Client: The target is a DUF982 domain-containing protein from Alphaproteobacteria: MIEVNWGETITLYAPKYKKIEHFRTIEKAQYWLRCKWPEMTAQRSEALLKTQLAMDCLIPVGEAKNAFITAAHAAGYSTRTAT

The starting antibody Fv is: VH: EVQLQQSGAELVRPGASVKLSCTASGFTSSISLSHWVKQRPEQGLEWIGRIFYPNGKTRYAPKFQDKATITADTSSNTAYLQLSSLTSEDTAVYYCTRLGLQNNVQHNYWGQGTTLTVSS VL: DIQMTQTTSSLSASLGDRVTISCRASQDIEGSVNWYQQKPDGTVKLLIYYNSFLQSGVPSRFSGSGSGTDYSLTISNLEQEDIATYFCQQHLKNPHTFGGGTKVEIK

The two are predicted to dock like this:
């Protein structure tokens, strides 16, 4: 029930997919990586691992956030962070 | 090429302890875990626990909390499984795995297994 | 503990067949399921992680599907080298439990 907040909102935009989506928690990001991601990439696989490690309290939230942003860029999204 | 080499077969008496090892070669990522899995012919596979290499943090299945101790030596890329107070129930094949990134892709490599026989 | 049930312990199929292996979790595991292959010689490898991700180097004839409590592994075109026992595993909650396995044999 309680989701892990990364402290800021990551917004993904992609004209290619005609979507804007907002990510405030690691759990939402991982769900999208598992279920709603547009492309199979190495960066997606890395982000899946690192979001799981952060949810298990093994690595800092910031590492999972950076991996998610990298996966988003590899999938053709632009990203923006805002509090 | 990544390879996980496990220590050789062990024949031990009830009540003793044993320490099994698993050494990875060709694996270069610092962010990784080793898991240990027990297999008996009629019982299938049982997850024992895992260790996270960067900080040595472990997690155990409740069944193995008082039976198993998982450690690692990061400098030798080796994980260890120590089993205490051995009984015939501990007779099994023990596998190690290595979960982590290799060339930025997640992999879960398996060792060849170590046969442990506990016999009076 | 989350129980993982593979009700079929063995099955026989012909080369070229489509084979589906089922796995049921005792509660919703949110797609946190892996599939493993164990060859007769004891060699184990990961085939599928997080339900649908094909591990690098695994043939594309393997696929995973399902959601909630019901999951399956499909071999679209059975080959001789696919003779093995297949295990599911949930990794949502401790302990990370395995199914009992399904042995695939050639008729």
């Amino acid at each position: 029930m309680i989701e892990v907040n990364w402290g800021e909102t990551i917004t993904l935009y992609a004209p290619k997919y005609k979507k804007i989506e907002h990510f405030r928690t690691i759990e939402k990001a991982q769900y999208w990586l598992r279920c709603k991601w547009p492309e199979m990439t190495a960066q997606r696989s890395e982000a899946l691992l690192k979001t799981q490690l952060a949810m298990d309290c093994l690595i800092p939230v910031g590492e999972a956030k950076n991996a998610f942003i990298t996966a988003a860029h590899a999938a053709g999204y632009s990203t923006r962070t805002a509090t | 090429e990544v390879q996980l080499q496990q220590s050789g077969a062990e024949l031990v008496r009830p009540g003793a302890s044993v320490k099994l090892s698993c050494t990875a070669s060709g694996f270069t990522s610092s962010i990784s875990l080793s898991h240990w899995v027990k297999q008996r012919p009629e019982q299938g596979l049982e997850w024992i626990g895992r260790i996270f290499y960067p900080n040595g943090k472990t997690r155990y299945a409740p069944k193995f909390q008082d039976k198993a101790t998982i450690t690692a030596d990061t400098s030798s890329n080796t994980a260890y499984l120590q089993l205490s107070s051995l009984t015939s129930e501990d007779t099994a094949v023990y596998y190690c795995t290595r979960l982590g990134l290799q060339n930025n892709v997640q992999h879960n490599y398996w060792g060849q297994g170590t046969t442990l026989t506990v016999s009076s | 503990d989350i129980q993982m049930t593979q009700t079929t312990s063995s099955l026989s199929a012909s080369l070229g067949d489509r084979v589906t292996i089922s796995c049921r979790a005792s509660q919703d595991i949110e797609g946190s399921v892996n599939w493993y292959q164990q060859k007769p010689d004891g060699t184990v490898k990961l085939l599928i992680y997080y339900n649908s991700f094909l591990q690098s180097g695994v043939p594309s004839r393997f696929s995973g599907s399902g959601s909630g409590t019901d999951y399956s592994l499909t071999i679209s075109n059975l080959e001789q080298e696919d003779i093995a026992t297949y295990f599911c595993q949930q990794h949502l909650k401790n302990p990370h439990t395995f199914g009992g396995g399904t042995k695939v044999e050639i008729k």

Consultant: All the structures and binding effects we discuss are computed, not measured.

Client: Numbering each chain sequentially, with H: for heavy, L: for light and no prefix for the target, what do H:L99Y and L:Y50T do?

Consultant: H:Leu99 rests on Leu49, while L:Tyr50 lies against Arg34 and Leu48 and hydrogen-bonds to Gln52. Predicted affinity is far lower than for the starting design, our reference. No reliable binding mode emerges; threonine may be too short, or the new tyrosine too bulky.

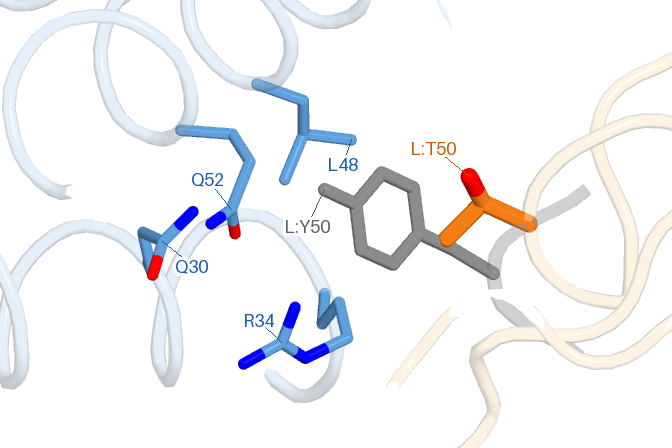
L:Y50T near Arg34, Leu48 and Gln52, with the old side chain gray, the new orange and target residues blue. Each close-up shows one of several predicted models, with close polar atoms joined by dashes; the discussion ignores those that don't recur across predictions.

Client: What about H:G100Y with L:F53N?

Consultant: H:Gly100 grazes Leu49, and L:Phe53 covers Arg34, Met40, Arg44 and Leu48. Predicted affinity is essentially unchanged, so the reference stays. The tyrosine finds no lasting partner, but L:Asn53 hydrogen-bonds to Arg44. Gains elsewhere, including a salt bridge from L:Glu30 to Arg34, may offset losses such as H:Gln106's hydrogen bonds to Ser45.

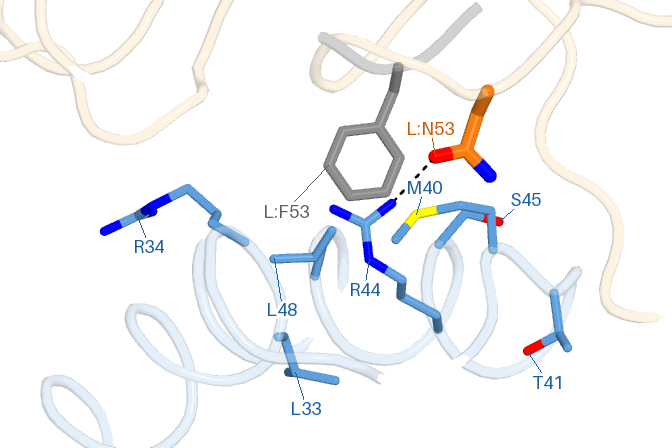
L:F53N beside Arg34, Met40 and Arg44.

Client: And H:L101I, H:Q106N and L:F53L?

Consultant: H:Leu101 touches Glu46 and Leu49, H:Gln106 bonds to Ser45 and touches Leu49, and L:Phe53 covers the Met40 patch. This candidate is expected to be a weaker binder. H:Ile101 adds Lys50, but H:Asn106 loses Leu49 and L:Leu53 keeps only Met40, so reduced packing may be responsible.

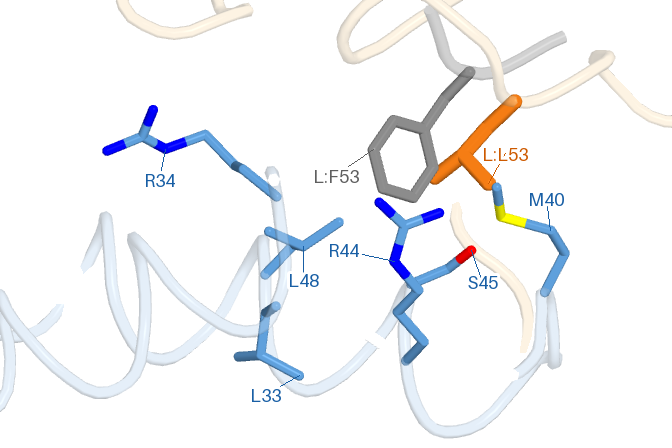
L:F53L among Met40, Arg44 and Leu48.

Client: Suppose those last two positions take H:Q106I and L:F53Y.

Consultant: Replacing the glutamine at Ser45 and the phenylalanine over Met40 this way is predicted to destabilize the complex. Isoleucine contacts Ser45 and Leu49 without hydrogen bonds, the new tyrosine meets only Met40, and L:Tyr50 loses its Gln52 bond. These losses probably outweigh a gained salt bridge from L:Glu30 to Arg34.

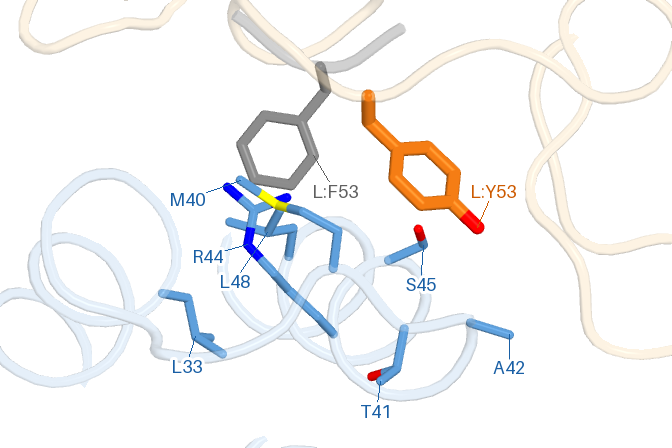
L:F53Y with Met40, Arg44 and Ser45.

Client: How do H:F52H, H:Q106E and L:E30D fare?

Consultant: H:Phe52 sits on Leu53, Leu58 and Ile59, H:Gln106 bonds to Ser45, and L:Glu30's backbone bonds to Arg34. A much weaker binder is expected, with no dependable placement. Putting more polar or charged groups against the target's leucines may be costly.

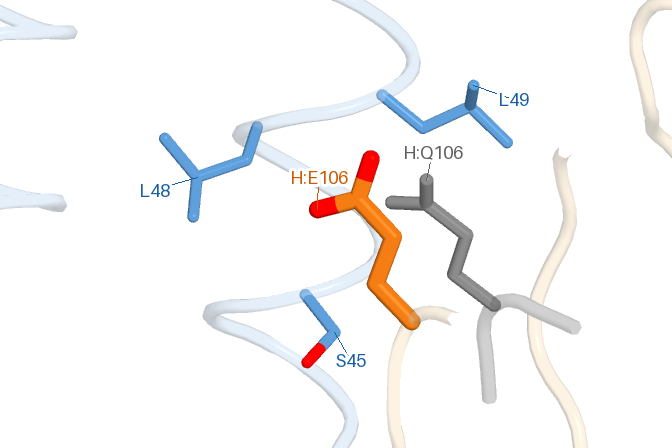
H:Q106E beside Ser45, Leu48 and Leu49.

Client: What of H:L99I, H:L101E, H:N104T and L:Y50T?

Consultant: Both leucines contact Leu49, H:Asn104 brushes Ala42 and Glu46, and L:Tyr50 bonds to Gln52. Predicted affinity is sharply lower, and the new contacts are uncertain. H:Glu101 might repel Glu46, compounding the loss of the tyrosine ring.

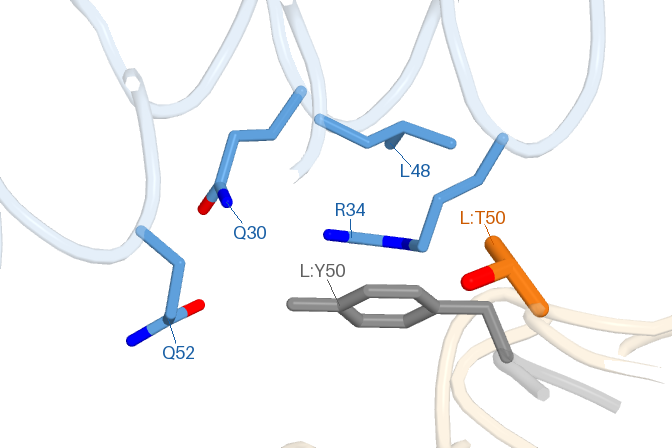
L:Y50T with the target's Gln30, Arg34 and Gln52.

Client: And H:L33Y, H:N55W and H:R59K?

Consultant: H:Leu33 leans on Leu53, while H:Asn55 skims Leu58 and H:Arg59 skims Asp56. The set is predicted to destabilize the complex severely. No trustworthy arrangement results, perhaps because the large rings crowd this edge.

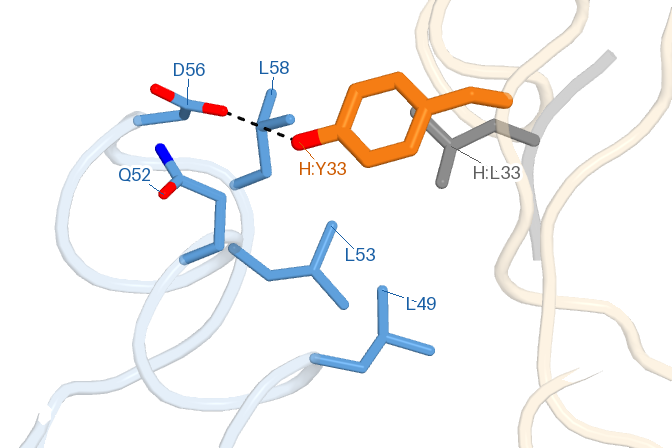
H:L33Y near Leu49, Leu53 and Leu58.

Client: What happens with H:I31L, H:V105A, L:E30Q and L:S32V?

Consultant: H:Ile31 just reaches Leu53 and Glu63, H:Val105 contacts Ala42, L:Glu30's backbone bonds to Arg34, and L:Ser32 has no regular partner. Predicted affinity is higher, making this the reference. H:Leu31 settles against Lys50 and Leu53, L:Gln30 retains the backbone bond, and the other two make only glancing contact. Leucine's different branching may fit the helix better, though its effect is not isolated.

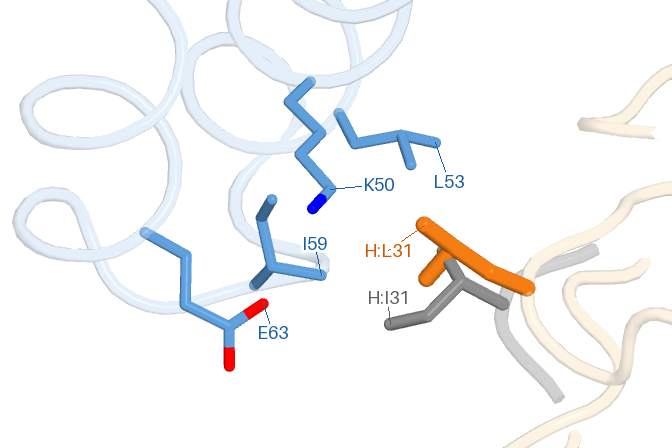
H:I31L beside Lys50, Leu53 and Glu63.

Client: From there, what about H:L33S, H:R50I and H:F52I?

Consultant: The original residues together cover Leu53, Leu58 and Ile59. The candidate is expected to bind more weakly. Serine loses hold of Leu53, and both isoleucines reach only Leu58, which likely leaves this hydrophobic patch less buried.

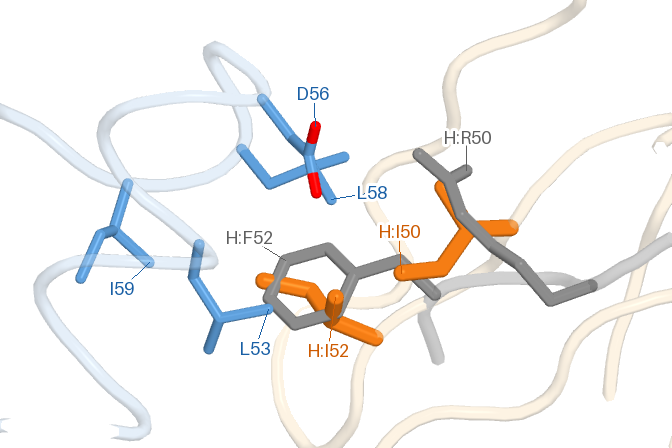
H:F52I and H:R50I near Leu53, Leu58 and Ile59.

Client: And H:F52V, H:N55L and L:F53W?

Consultant: H:Phe52 covers that same patch, H:Asn55 grazes Leu58, and L:Phe53 lies over Met40 and its neighbors. Predicted affinity is much lower, without a credible bound structure. Valine may be too small for its site, or tryptophan too large for its own.

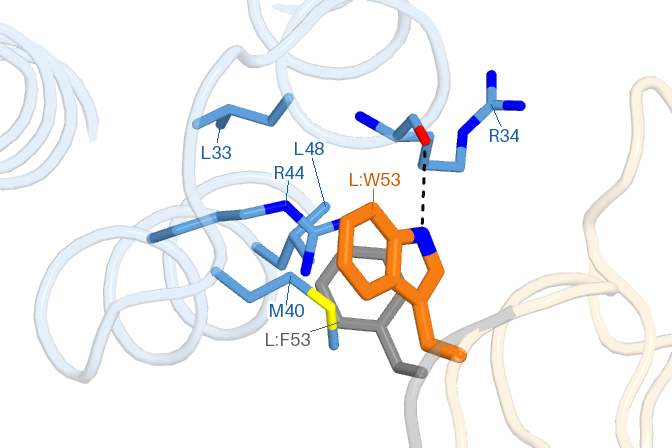
L:F53W among Arg34, Met40 and Arg44.

Client: What do H:L33P and L:Y50K give?

Consultant: H:Leu33 touches Leu53, and in this reference L:Tyr50 hydrogen-bonds to the target's Gln30 as well as Gln52. The pair is predicted to destabilize the complex greatly, leaving its geometry unresolved. Proline could distort the loop, and lysine could repel Arg34.

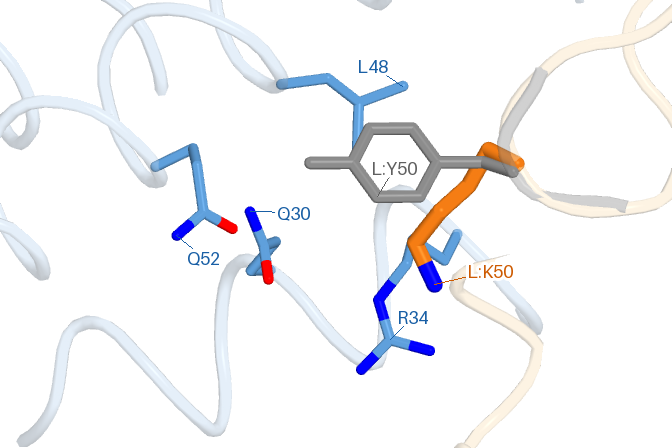
L:Y50K overlaid on the reference pose, near Arg34 and Gln52.

Client: How about H:Q106K with L:Y50N?

Consultant: H:Gln106 engages Ser45 and Leu49, and L:Tyr50 spans Gln30, Arg34, Leu48 and Gln52. This is expected to be a far weaker binder. Its contacts cannot be assigned, but asparagine plausibly lacks tyrosine's reach, and lysine's charge may be unwelcome beside Leu49.

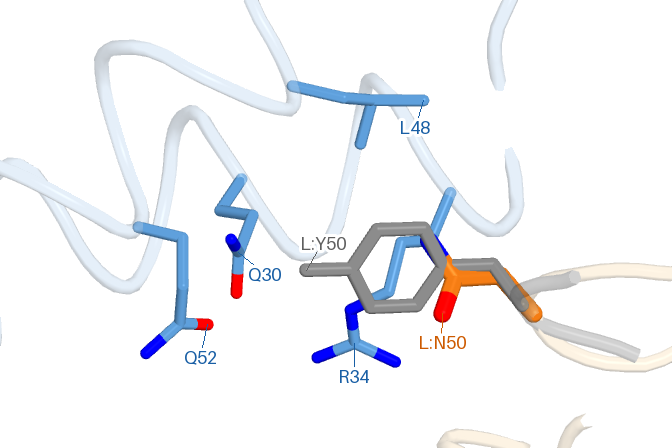
L:Y50N overlaid on the reference pose, near Leu48 and Gln52.

Client: And H:L33V, H:F52L, H:N104E and L:Y50R?

Consultant: H:Leu33 and H:Phe52 share Leu53, H:Asn104 brushes Ala42, and L:Tyr50 bonds to Gln30 and Gln52. Predicted affinity falls steeply, with no convincing placement. Smaller hydrophobic side chains and an arginine facing Arg34 could both contribute.

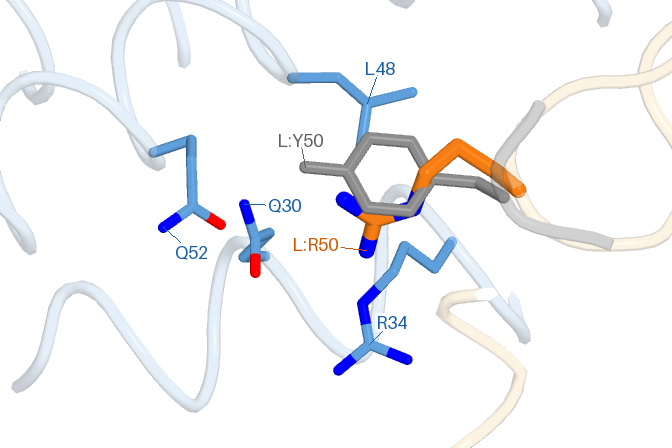
L:Y50R overlaid on the reference pose, beside Arg34 and Leu48.

Client: What about H:L31A, L:G31E and L:Y50F?

Consultant: H:Leu31 contacts Lys50 and Leu53, L:Gly31 has no consistent partner, and L:Tyr50 bonds to those glutamines. A much weaker binder is expected. Phenylalanine keeps Arg34 and Leu48 but, lacking the hydroxyl, loses the hydrogen bonds. Alanine only skims Leu49, and glutamate hardly reaches Arg34 and Cys35. The hydroxyl probably matters, although lost leucine packing may too.

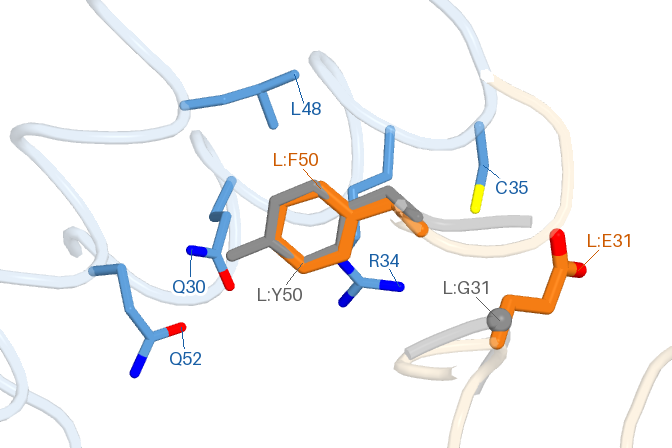
L:Y50F and L:G31E with Gln30, Arg34, Cys35 and Gln52.

Client: How do H:K57R, H:Q106L and L:N94Y fare?

Consultant: H:Lys57 rests on Leu58, H:Gln106 engages Ser45 and Leu49, and L:Asn94 makes no lasting contact. These substitutions are predicted to stabilize the complex, and the candidate becomes the reference. Arginine keeps Leu58 and hydrogen-bonds to Cys57's backbone, while tyrosine lies against Asp56 and bonds to it. Leucine keeps Leu49 but gives up the Ser45 bonds, so the longer reach of the other two may supply the gain.

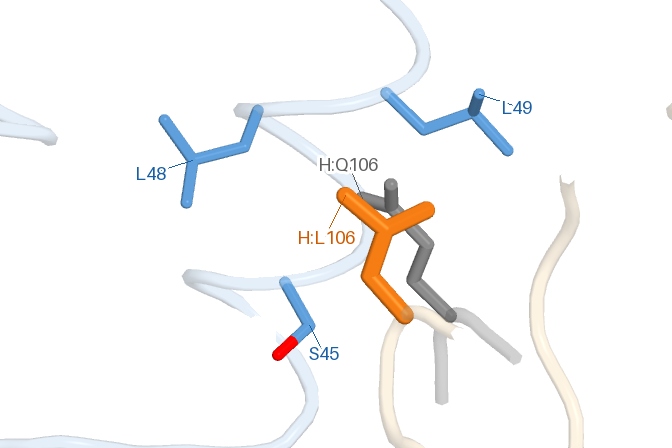
H:Q106L beside Ser45, Leu48 and Leu49.

Client: And H:L31I, H:F52L, H:L106G and L:Y49L?

Consultant: H:Leu31 and H:Phe52 meet at Leu53, H:Leu106 contacts Leu49, and the framework's L:Tyr49 grazes Met40. Predicted affinity is far lower, and no binding mode is reliable. Thinner hydrophobic packing is a possible cause, as is a loop loosened by glycine.

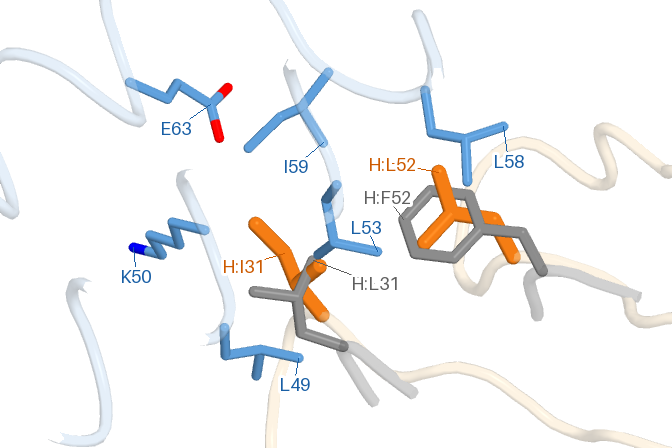
H:L31I and H:F52L near Lys50, Leu53 and Leu58.

Client: What about H:N104G with L:F53N?

Consultant: Here H:Asn104 rests on Ala42, and L:Phe53 on Arg34, Met40 and Arg44. The candidate is expected to be a stronger binder and becomes the reference. Glycine lightly touches Thr41, Ala42 and Ser45, L:Asn53 hydrogen-bonds to Arg44, and L:Tyr50 gains packing against Gln30. Since L:F53N earlier belonged to a neutral pair, the benefit may depend on glycine or the changed background.

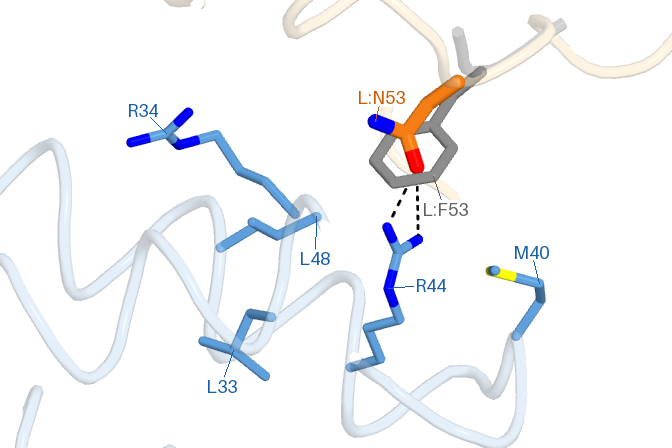
L:F53N with Arg34, Met40 and Arg44.

Client: Which design is best overall?

Consultant: That one, with predicted affinity far higher than at the start. It carries H:I31L, H:K57R, H:N104G, H:V105A, H:Q106L, L:E30Q, L:S32V, L:F53N and L:N94Y: VH: EVQLQQSGAELVRPGASVKLSCTASGFTSSLSLSHWVKQRPEQGLEWIGRIFYPNGRTRYAPKFQDKATITADTSSNTAYLQLSSLTSEDTAVYYCTRLGLQNGALHNYWGQGTTLTVSS VL: DIQMTQTTSSLSASLGDRVTISCRASQDIQGVVNWYQQKPDGTVKLLIYYNSNLQSGVPSRFSGSGSGTDYSLTISNLEQEDIATYFCQQHLKYPHTFGGGTKVEIK

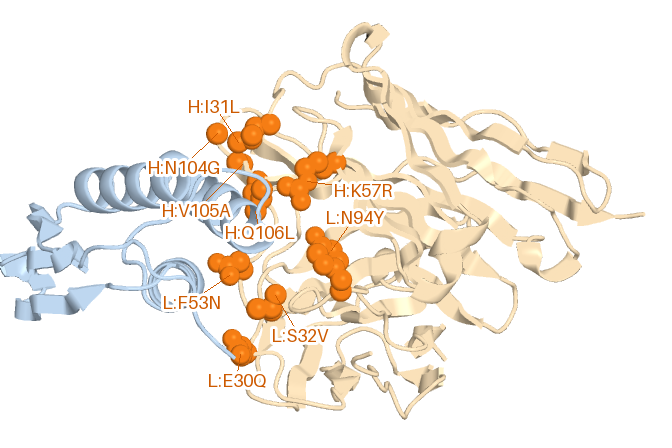
The final complex, with the target pale blue, the binder pale orange and side chains changed from the start as orange spheres.

Client: So what does this target want from a binder?

Consultant: The predictions favor hydrophobic cover for Leu49, Leu53, Leu58 and Ile59, provided by H:Leu31, H:Leu33, H:Leu101, H:Leu106 and the ring of H:Phe52. They also favor keeping L:Tyr50, whose ring lies on Arg34 and Leu48 while it bonds to Gln30 and Gln52. Around these, they favor hydrogen-bonding side chains: H:Arg57 for Cys57's backbone, L:Tyr94 for Asp56 and L:Asn53 for Arg44.

They disfavor replacing L:Tyr50, H:Phe52 or H:Leu33, since every candidate doing so has lower predicted affinity, as do those placing new charges beside Leu49. The substitutions always come in groups, however, so each position's role remains an inference.